# Shaping a minibinder against a polyketide cyclase

Our target is a polyketide cyclase from Pseudonocardiaceae.

Target sequence: MAPYEYEHSETSTAPAAAIWPLWADTARWPEWDAGVRSVAIDGPFTAGTSGTMTMDGMPPIPFTLTEVTEGRSFTDETRLPDAHLRFEHVLTDVDGGTRITYRVTIDGPEGFGEQVTSDTPEAMQALARLAEAETSGASPQAGGSATRNPRRAGSRV

Starting minibinder: MSEKELKKRKKEIVKELKEFSEYLDRALAAGENPQRVLNALAKTFLMRIFILEAEDAETLEEYYSMFVKLAEEFLA

This is the structural model for those sequences.
Amino acid sequence: MAPYEYEHSETSTAPAAAIWPLWADTARWPEWDAGVRSVAIDGPFTAGTSGTMTMDGMPPIPFTLTEVTEGRSFTDETRLPDAHLRFEHVLTDVDGGTRITYRVTIDGPEGFGEQVTSDTPEAMQALARLAEAETSGASPQAGGSATRNPRRAGSRV
Amino acid sequence: MSEKELKKRKKEIVKELKEFSEYLDRALAAGENPQRVLNALAKTFLMRIFILEAEDAETLEEYYSMFVKLAEEFLA
């Protein structure tokens, strides 16, 4: 069976410098990806660092950063007994902002790739909008809440 | 729990995961709510891996209870 391949892009008016921290500060991942409860890494956001991604109701899923070009791109990979998942993330300067590109390669059971990527457009749209809100100075939380941590409900992607 | 008992329990649980996956494959082929079915298929595949890698009974039963919740929520 040929591996599953997927690509999706979104354009943001935010510069790459506003987008990159939303990936590299992994504690912020749940702010834009509704499927993710937490992301933890065992060191700096550089090639060779391992980590775990946790979705609601599931055990943590391990990954390794296999490529990181600061402010531009990174790749993480997950090797499982019956699957190999590779996720590429790239920022490209365009007129008026940044293009965010996500490429997925999955060697696994038929249909698994479609499930893994089923919410990707929504997550990437949320990423783009969050970065835009931060560059304009707007709070994602209208009305100036006193809440310490994001009150982002999973349903607000 | 002995290694032999753990392995036997894993086989019992994996059989349930396989039966649920076969049900989900039929639901996917029927075309109803494909994103929901695909989500459950991916989670069931991942749970099989965690179950097979569990090193003790406490971890195994914790993972099994996560699978049971997944299945109950899907069927509700």
């Amino acid at each position: 069976m040929a591996p599953y391949e997927y690509e999706h892009s979104e354009t943001s008016t935010a510069p790459a410098a506003a987008i990159w921290p939303l990936w590299a500060d992994t504690a912020r991942w749940p702010e834009w990806d509704a499927g993710v409860r937490s992301v933890a890494i065992d060191g700096p956001f550089t090639a060779g660092t391992s980590g775990t991604m946790t979705m609601d109701g599931m055990p943590p899923i391990p990954f390794t950063l296999t490529e990181v070009t600061e402010g531009r791109s990174f790749t993480d990979e997950t090797r499982l007994p019956d699957a190999h998942l590779r996720f590429e993330h790239v920022l490209t300067d365009v007129d008026g902002g940044t293009r965010i590109t996500y490429r997925v390669t999955i060697d696994g059971p038929e249909g698994f790739g479609e499930q893994v990527t089923s919410d990707t457009p929504e997550a990437m749209q949320a990423l783009a909008r969050l970065a835009e809100a931060e560059t304009s100075g707007a709070s994602p939380q209208a009305g100036g809440s006193a809440t310490r941590n994001p009150r982002r409900a999973g349903s607000r992607v | 729990m002995s290694e032999k008992e753990l392995k036997k329990r894993k086989k019992e649980i994996v059989k349930e995961l396989k039966e649920f996956s076969e049900y989900l494959d039929r639901a996917l082929a029927a075309g109803e709510n494909p994103q929901r079915v695909l989500n459950a298929l991916a989670k069931t595949f991942l749970m099989r891996i965690f179950i097979l890698e569990a090193e003790d009974a406490e971890t195994l039963e914790e993972y099994y209870s996560m699978f049971v919740k997944l299945a109950e929520e899907f069927l509700a």

Every structure and binding effect we discuss comes from computation rather than measurement.

## Around the target's F112 and M58

We begin with A42->V, in the binder's second helix, and predicted binding is weaker. Valine lies against target F112 and Q115, just as alanine does. Its branching close to the backbone may suit this helical site poorly, but the contacts alone don't tell us. The starting sequence remains our working design.

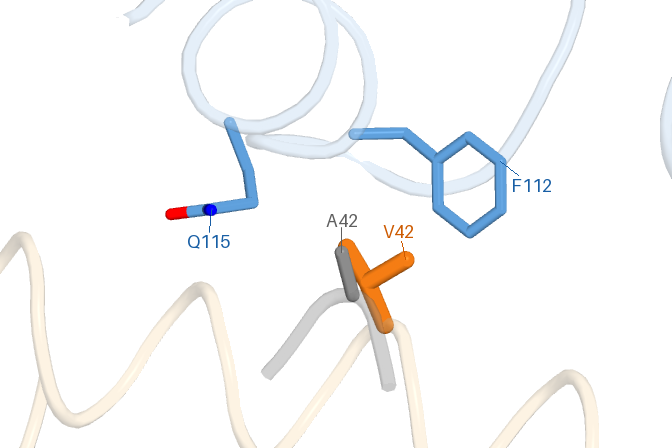
A42->V beside target F112 and Q115, with the old side chain gray, the new one orange and target residues blue. These views use one predicted model apiece and draw its polar contacts as dashes; the discussion ignores those that don't recur across predictions.

Next, in the binder's third helix, M66->Y is predicted to diminish binding. Methionine rests on target loop residues M58 and P59; tyrosine touches both and also reaches G57. Perhaps a flexible chain follows this loop better than a rigid ring. We keep methionine.

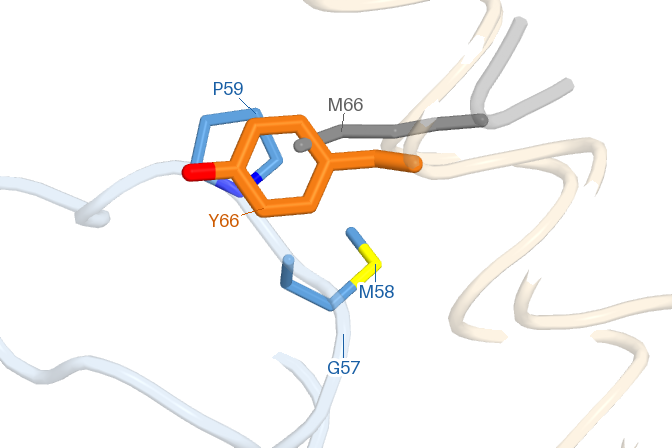
M66->Y with target G57, M58 and P59.

The same swap on the second helix, M47->Y, is predicted to be harmful. Tyrosine retains methionine's contacts with target M58 and P59 and adds a hydrogen bond to the G57 backbone. That bond apparently cannot repay the cost of fitting the ring, so M47 stays.

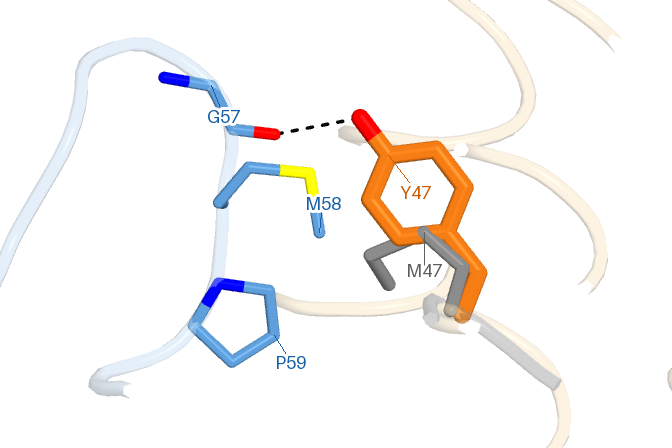
M47->Y beside target G57, M58 and P59.

Back at binder position 66, M66->S makes predicted binding much weaker. Methionine covers target M58 and P59, whereas the serine variant cannot be placed reliably on the target. Taken with the tyrosine result, this suggests a need for hydrophobic bulk of the proper shape.

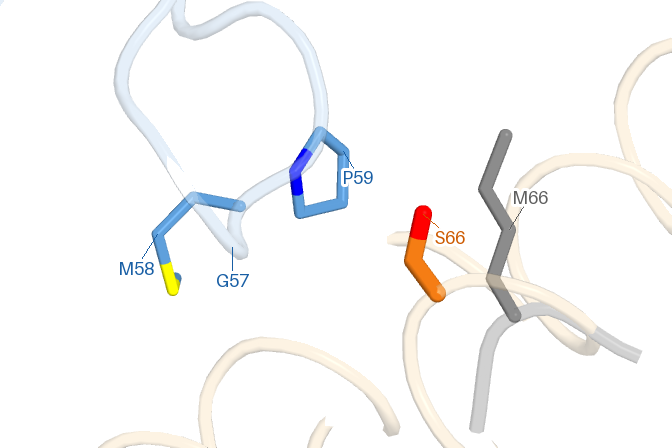
M66->S near target G57, M58 and P59.

Now E53->M, which is predicted to be very harmful. The binder's glutamate only grazes target P81, yet methionine leaves the binding arrangement uncertain. Such a faint contact doesn't explain so large a loss. We retain glutamate.

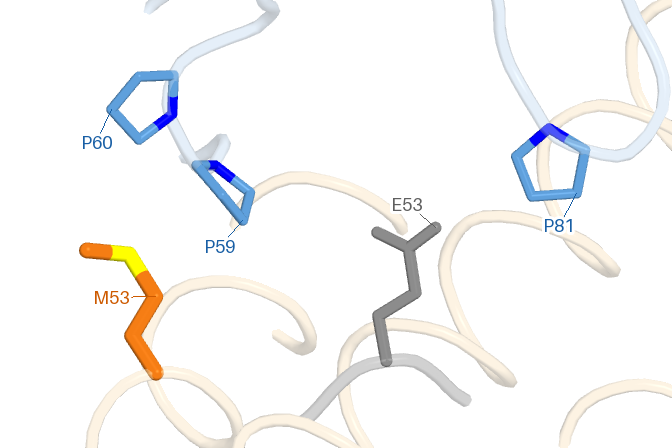
E53->M overlaid on the earlier pose, with target P59, P60 and P81.

This step pairs K43->R with M47->A, and predicted binding falls sharply. Both original side chains touch target M58, and the binder's M47 also meets P59; the variant has no dependable placement. Losing methionine's hydrophobic surface is a plausible cause, but we cannot separate the swaps. Neither goes forward.

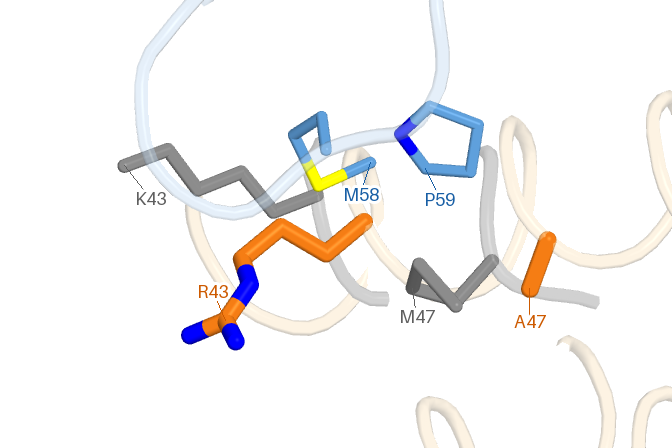
K43->R and M47->A with target M58 and P59.

With L46->E, predicted binding is far weaker. Leucine sits between target M58 and F112, while the glutamate variant finds no convincing fit. Burying a charge among oily side chains means giving up its surrounding water, which probably explains the loss. Leucine stays.

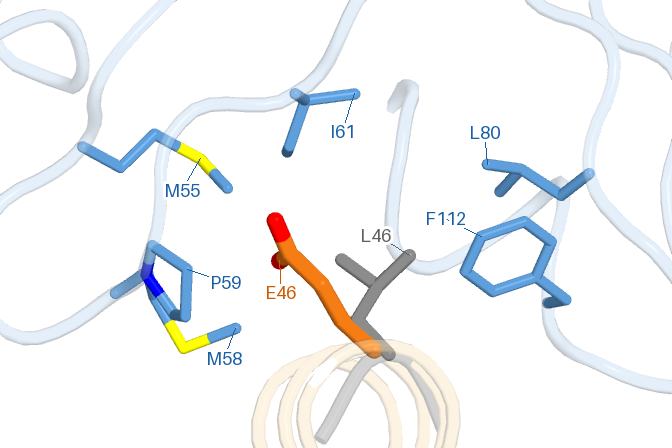
L46->E overlaid on the earlier pose, amid target M55, M58, I61, L80 and F112.

## Along the binder's second helix

The swap N39->L is predicted to diminish binding greatly. Asparagine leans on target Q115, and with leucine the complex becomes uncertain. Its polar amide may complement the target's glutamine in a way leucine cannot. The working design is still the original.

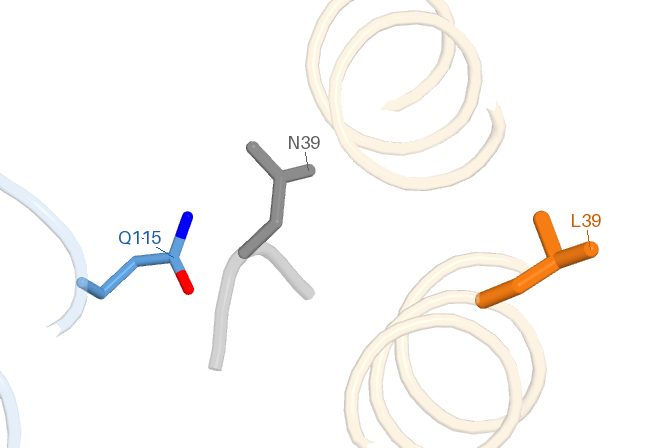
N39->L overlaid on the earlier pose, beside target Q115.

With F45->W, predicted binding is stronger. Phenylalanine nestles among target D82, A83, P109 and F112; tryptophan keeps them all and reaches L80, so its larger ring probably fills this site better.

Neighboring contacts shift too. Binder L38 meets target S118, and binder K43 hydrogen-bonds to the target's D56 backbone, while binder L46 and I49 let go of target M58 and L80, respectively. W45 joins the working design.

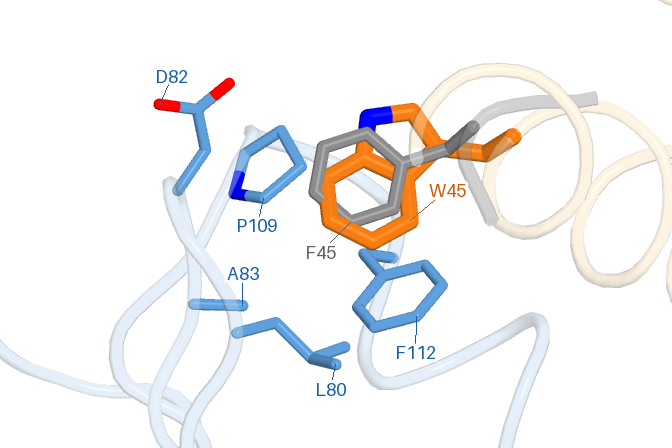
F45->W among target L80, D82, A83, P109 and F112.

On that background, A40->M is predicted to boost binding. Neither residue holds a steady contact with the target. Elsewhere, binder L70 settles against target G57 and M58, and binder N39 loses a contact with target A153. The benefit may be indirect, though the contacts leave its cause open. We carry M40 forward.

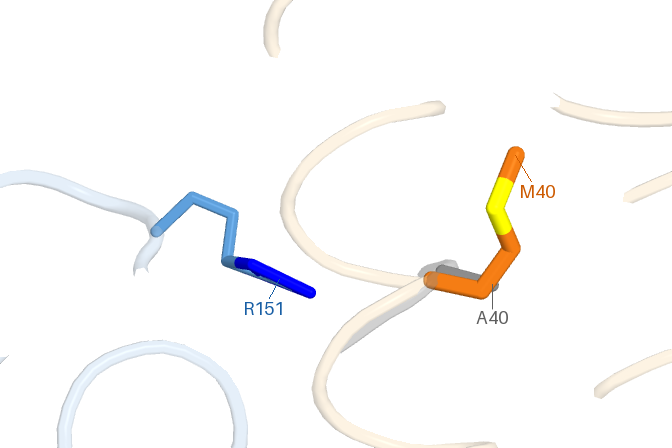
A40->M shown with target R151.

## Polar contacts with the target

Together, Q35->E and N39->S are predicted to be very harmful. In the working design, Q35 hydrogen-bonds to target E122 and the S118 backbone, and touches D119. Glutamate merely brushes target Q115 and S118, perhaps repelled by those acidic neighbors.

At binder position 39, asparagine's faint contacts give way to a hydrogen bond from serine's backbone to target Q115, but binder L38, L41 and K43 each lose an interaction. We cannot assign the damage to either swap alone, and we drop both.

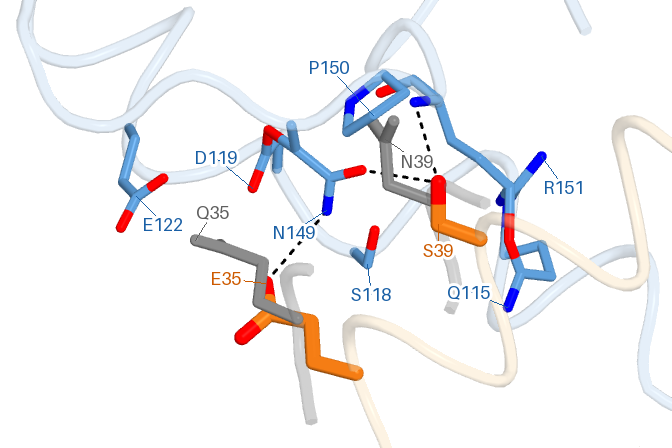
Q35->E and N39->S near target Q115, S118, D119 and E122.

Predicted binding is much weaker after K43->Q. Lysine lies along target M58 and hydrogen-bonds to the D56 backbone; with glutamine, no trustworthy arrangement emerges. The shorter, neutral side chain may lack the reach or charge this spot favors, so lysine remains.

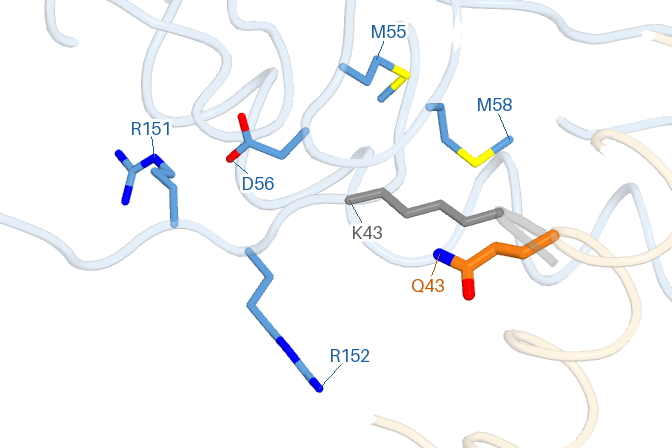
K43->Q with target M55, D56 and M58.

Then comes R48->Y, predicted to diminish binding sharply. Arginine forms a salt bridge with target D82, whereas tyrosine makes no lasting target contact. Binder K43 and M66 also lose interactions with the target's D56 and M58, respectively. The charge pair probably helps position the whole binder, and we keep it.

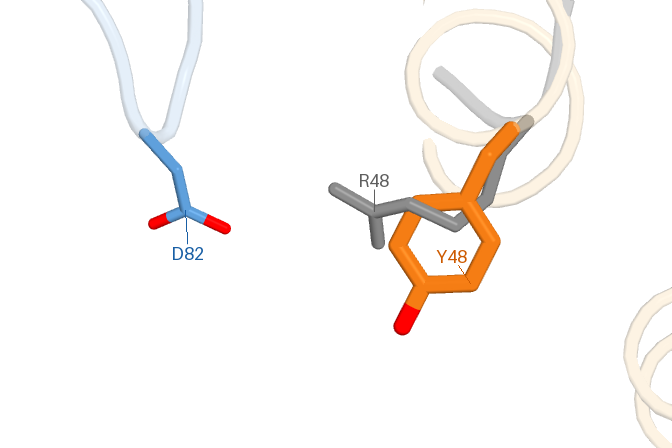
R48->Y beside target D82.

## The target helix around Q115

Combining L41->Q with A42->Q is predicted to be helpful. Both binder positions touch target Q115 before and after. The new Q42 also reaches target M55 and V116, and its backbone hydrogen-bonds to Q115.

Recall valine at position 42: a longer side chain, unbranched near the backbone, may reach surface that valine cannot. Still, these swaps arrive together, so neither earns the credit alone. Both enter the working design.

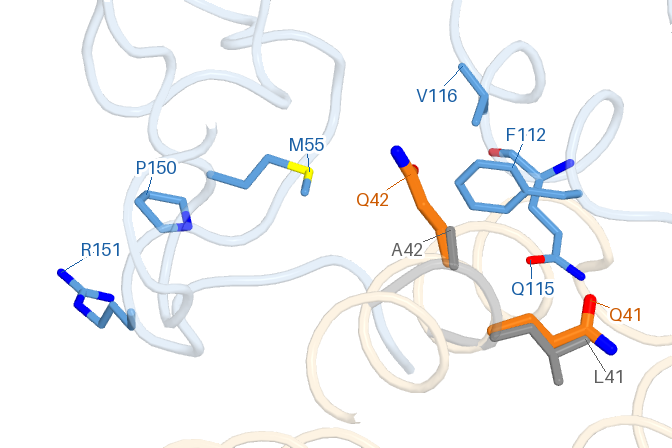
L41->Q and A42->Q with target M55, F112, Q115 and V116.

Q42->E leaves predicted binding about the same. Glutamate preserves the backbone hydrogen bond and the contacts with target Q115 and V116, though not M55. Binder Q35 and L38 lose their links to target E122 and E114, respectively. Shape seems to matter more than charge at position 42. We stay with glutamine.

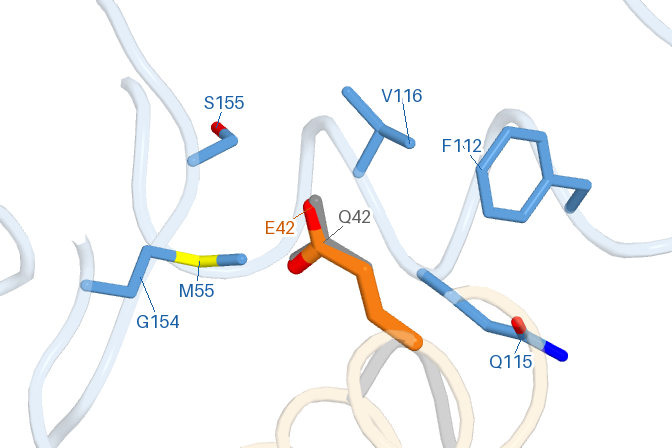
Q42->E among target M55, F112, Q115 and V116.

The swap Q35->R is predicted to be harmless, with no clear gain. Arginine trades glutamine's hydrogen bonds to target S118 and E122 for salt bridges with D119 and E122. These look like comparable ways to meet an acidic patch, and the working design keeps glutamine.

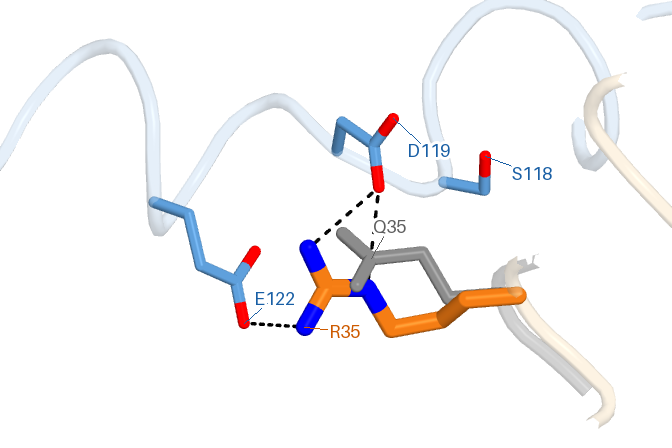
Q35->R beside target S118, D119 and E122.

## The whole interface

The best design carries A40->M, L41->Q, A42->Q and F45->W, and its predicted binding is far stronger than the starting design's.

Final sequence: MSEKELKKRKKEIVKELKEFSEYLDRALAAGENPQRVLNMQQKTWLMRIFILEAEDAETLEEYYSMFVKLAEEFLA

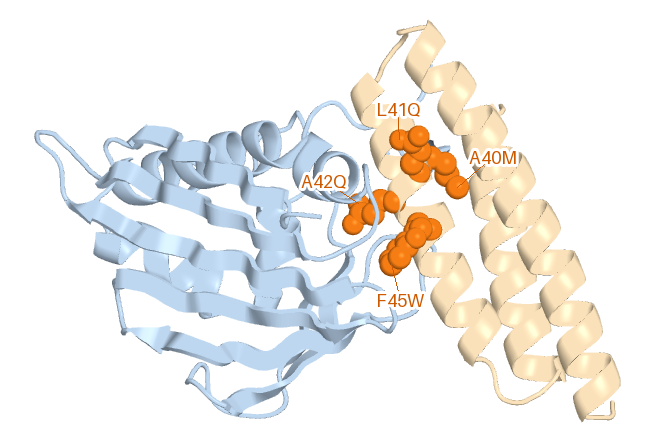
The final complex, with the target pale blue, the binder pale orange and the changed side chains as orange spheres.

So what does this target want? The predictions favor a hydrophobic center on the binder: tryptophan at 45 against target L80, P109 and F112, leucine at 46 beside F112, and methionines at 47 and 66 over target M58 and P59. Binder I49, F50, Y63 and L70 extend that surface, although no swap tests them.

Around this center, they favor binder R48 pairing with target D82, binder K43 reaching the target's D56 backbone, and glutamine or arginine at 35 facing target D119 and E122. Near target Q115, they favor asparagine at 39, and glutamine at 41 together with glutamine or glutamate at 42. Binder M40 and E53 are preferred for reasons the contacts don't reveal.

The predictions discourage an acid at 46, valine at 42, serine at 66, and tyrosine at 47, 48 or 66, and they cast doubt on an acid at 35. An added contact, even a hydrogen bond, does not guarantee stronger predicted binding.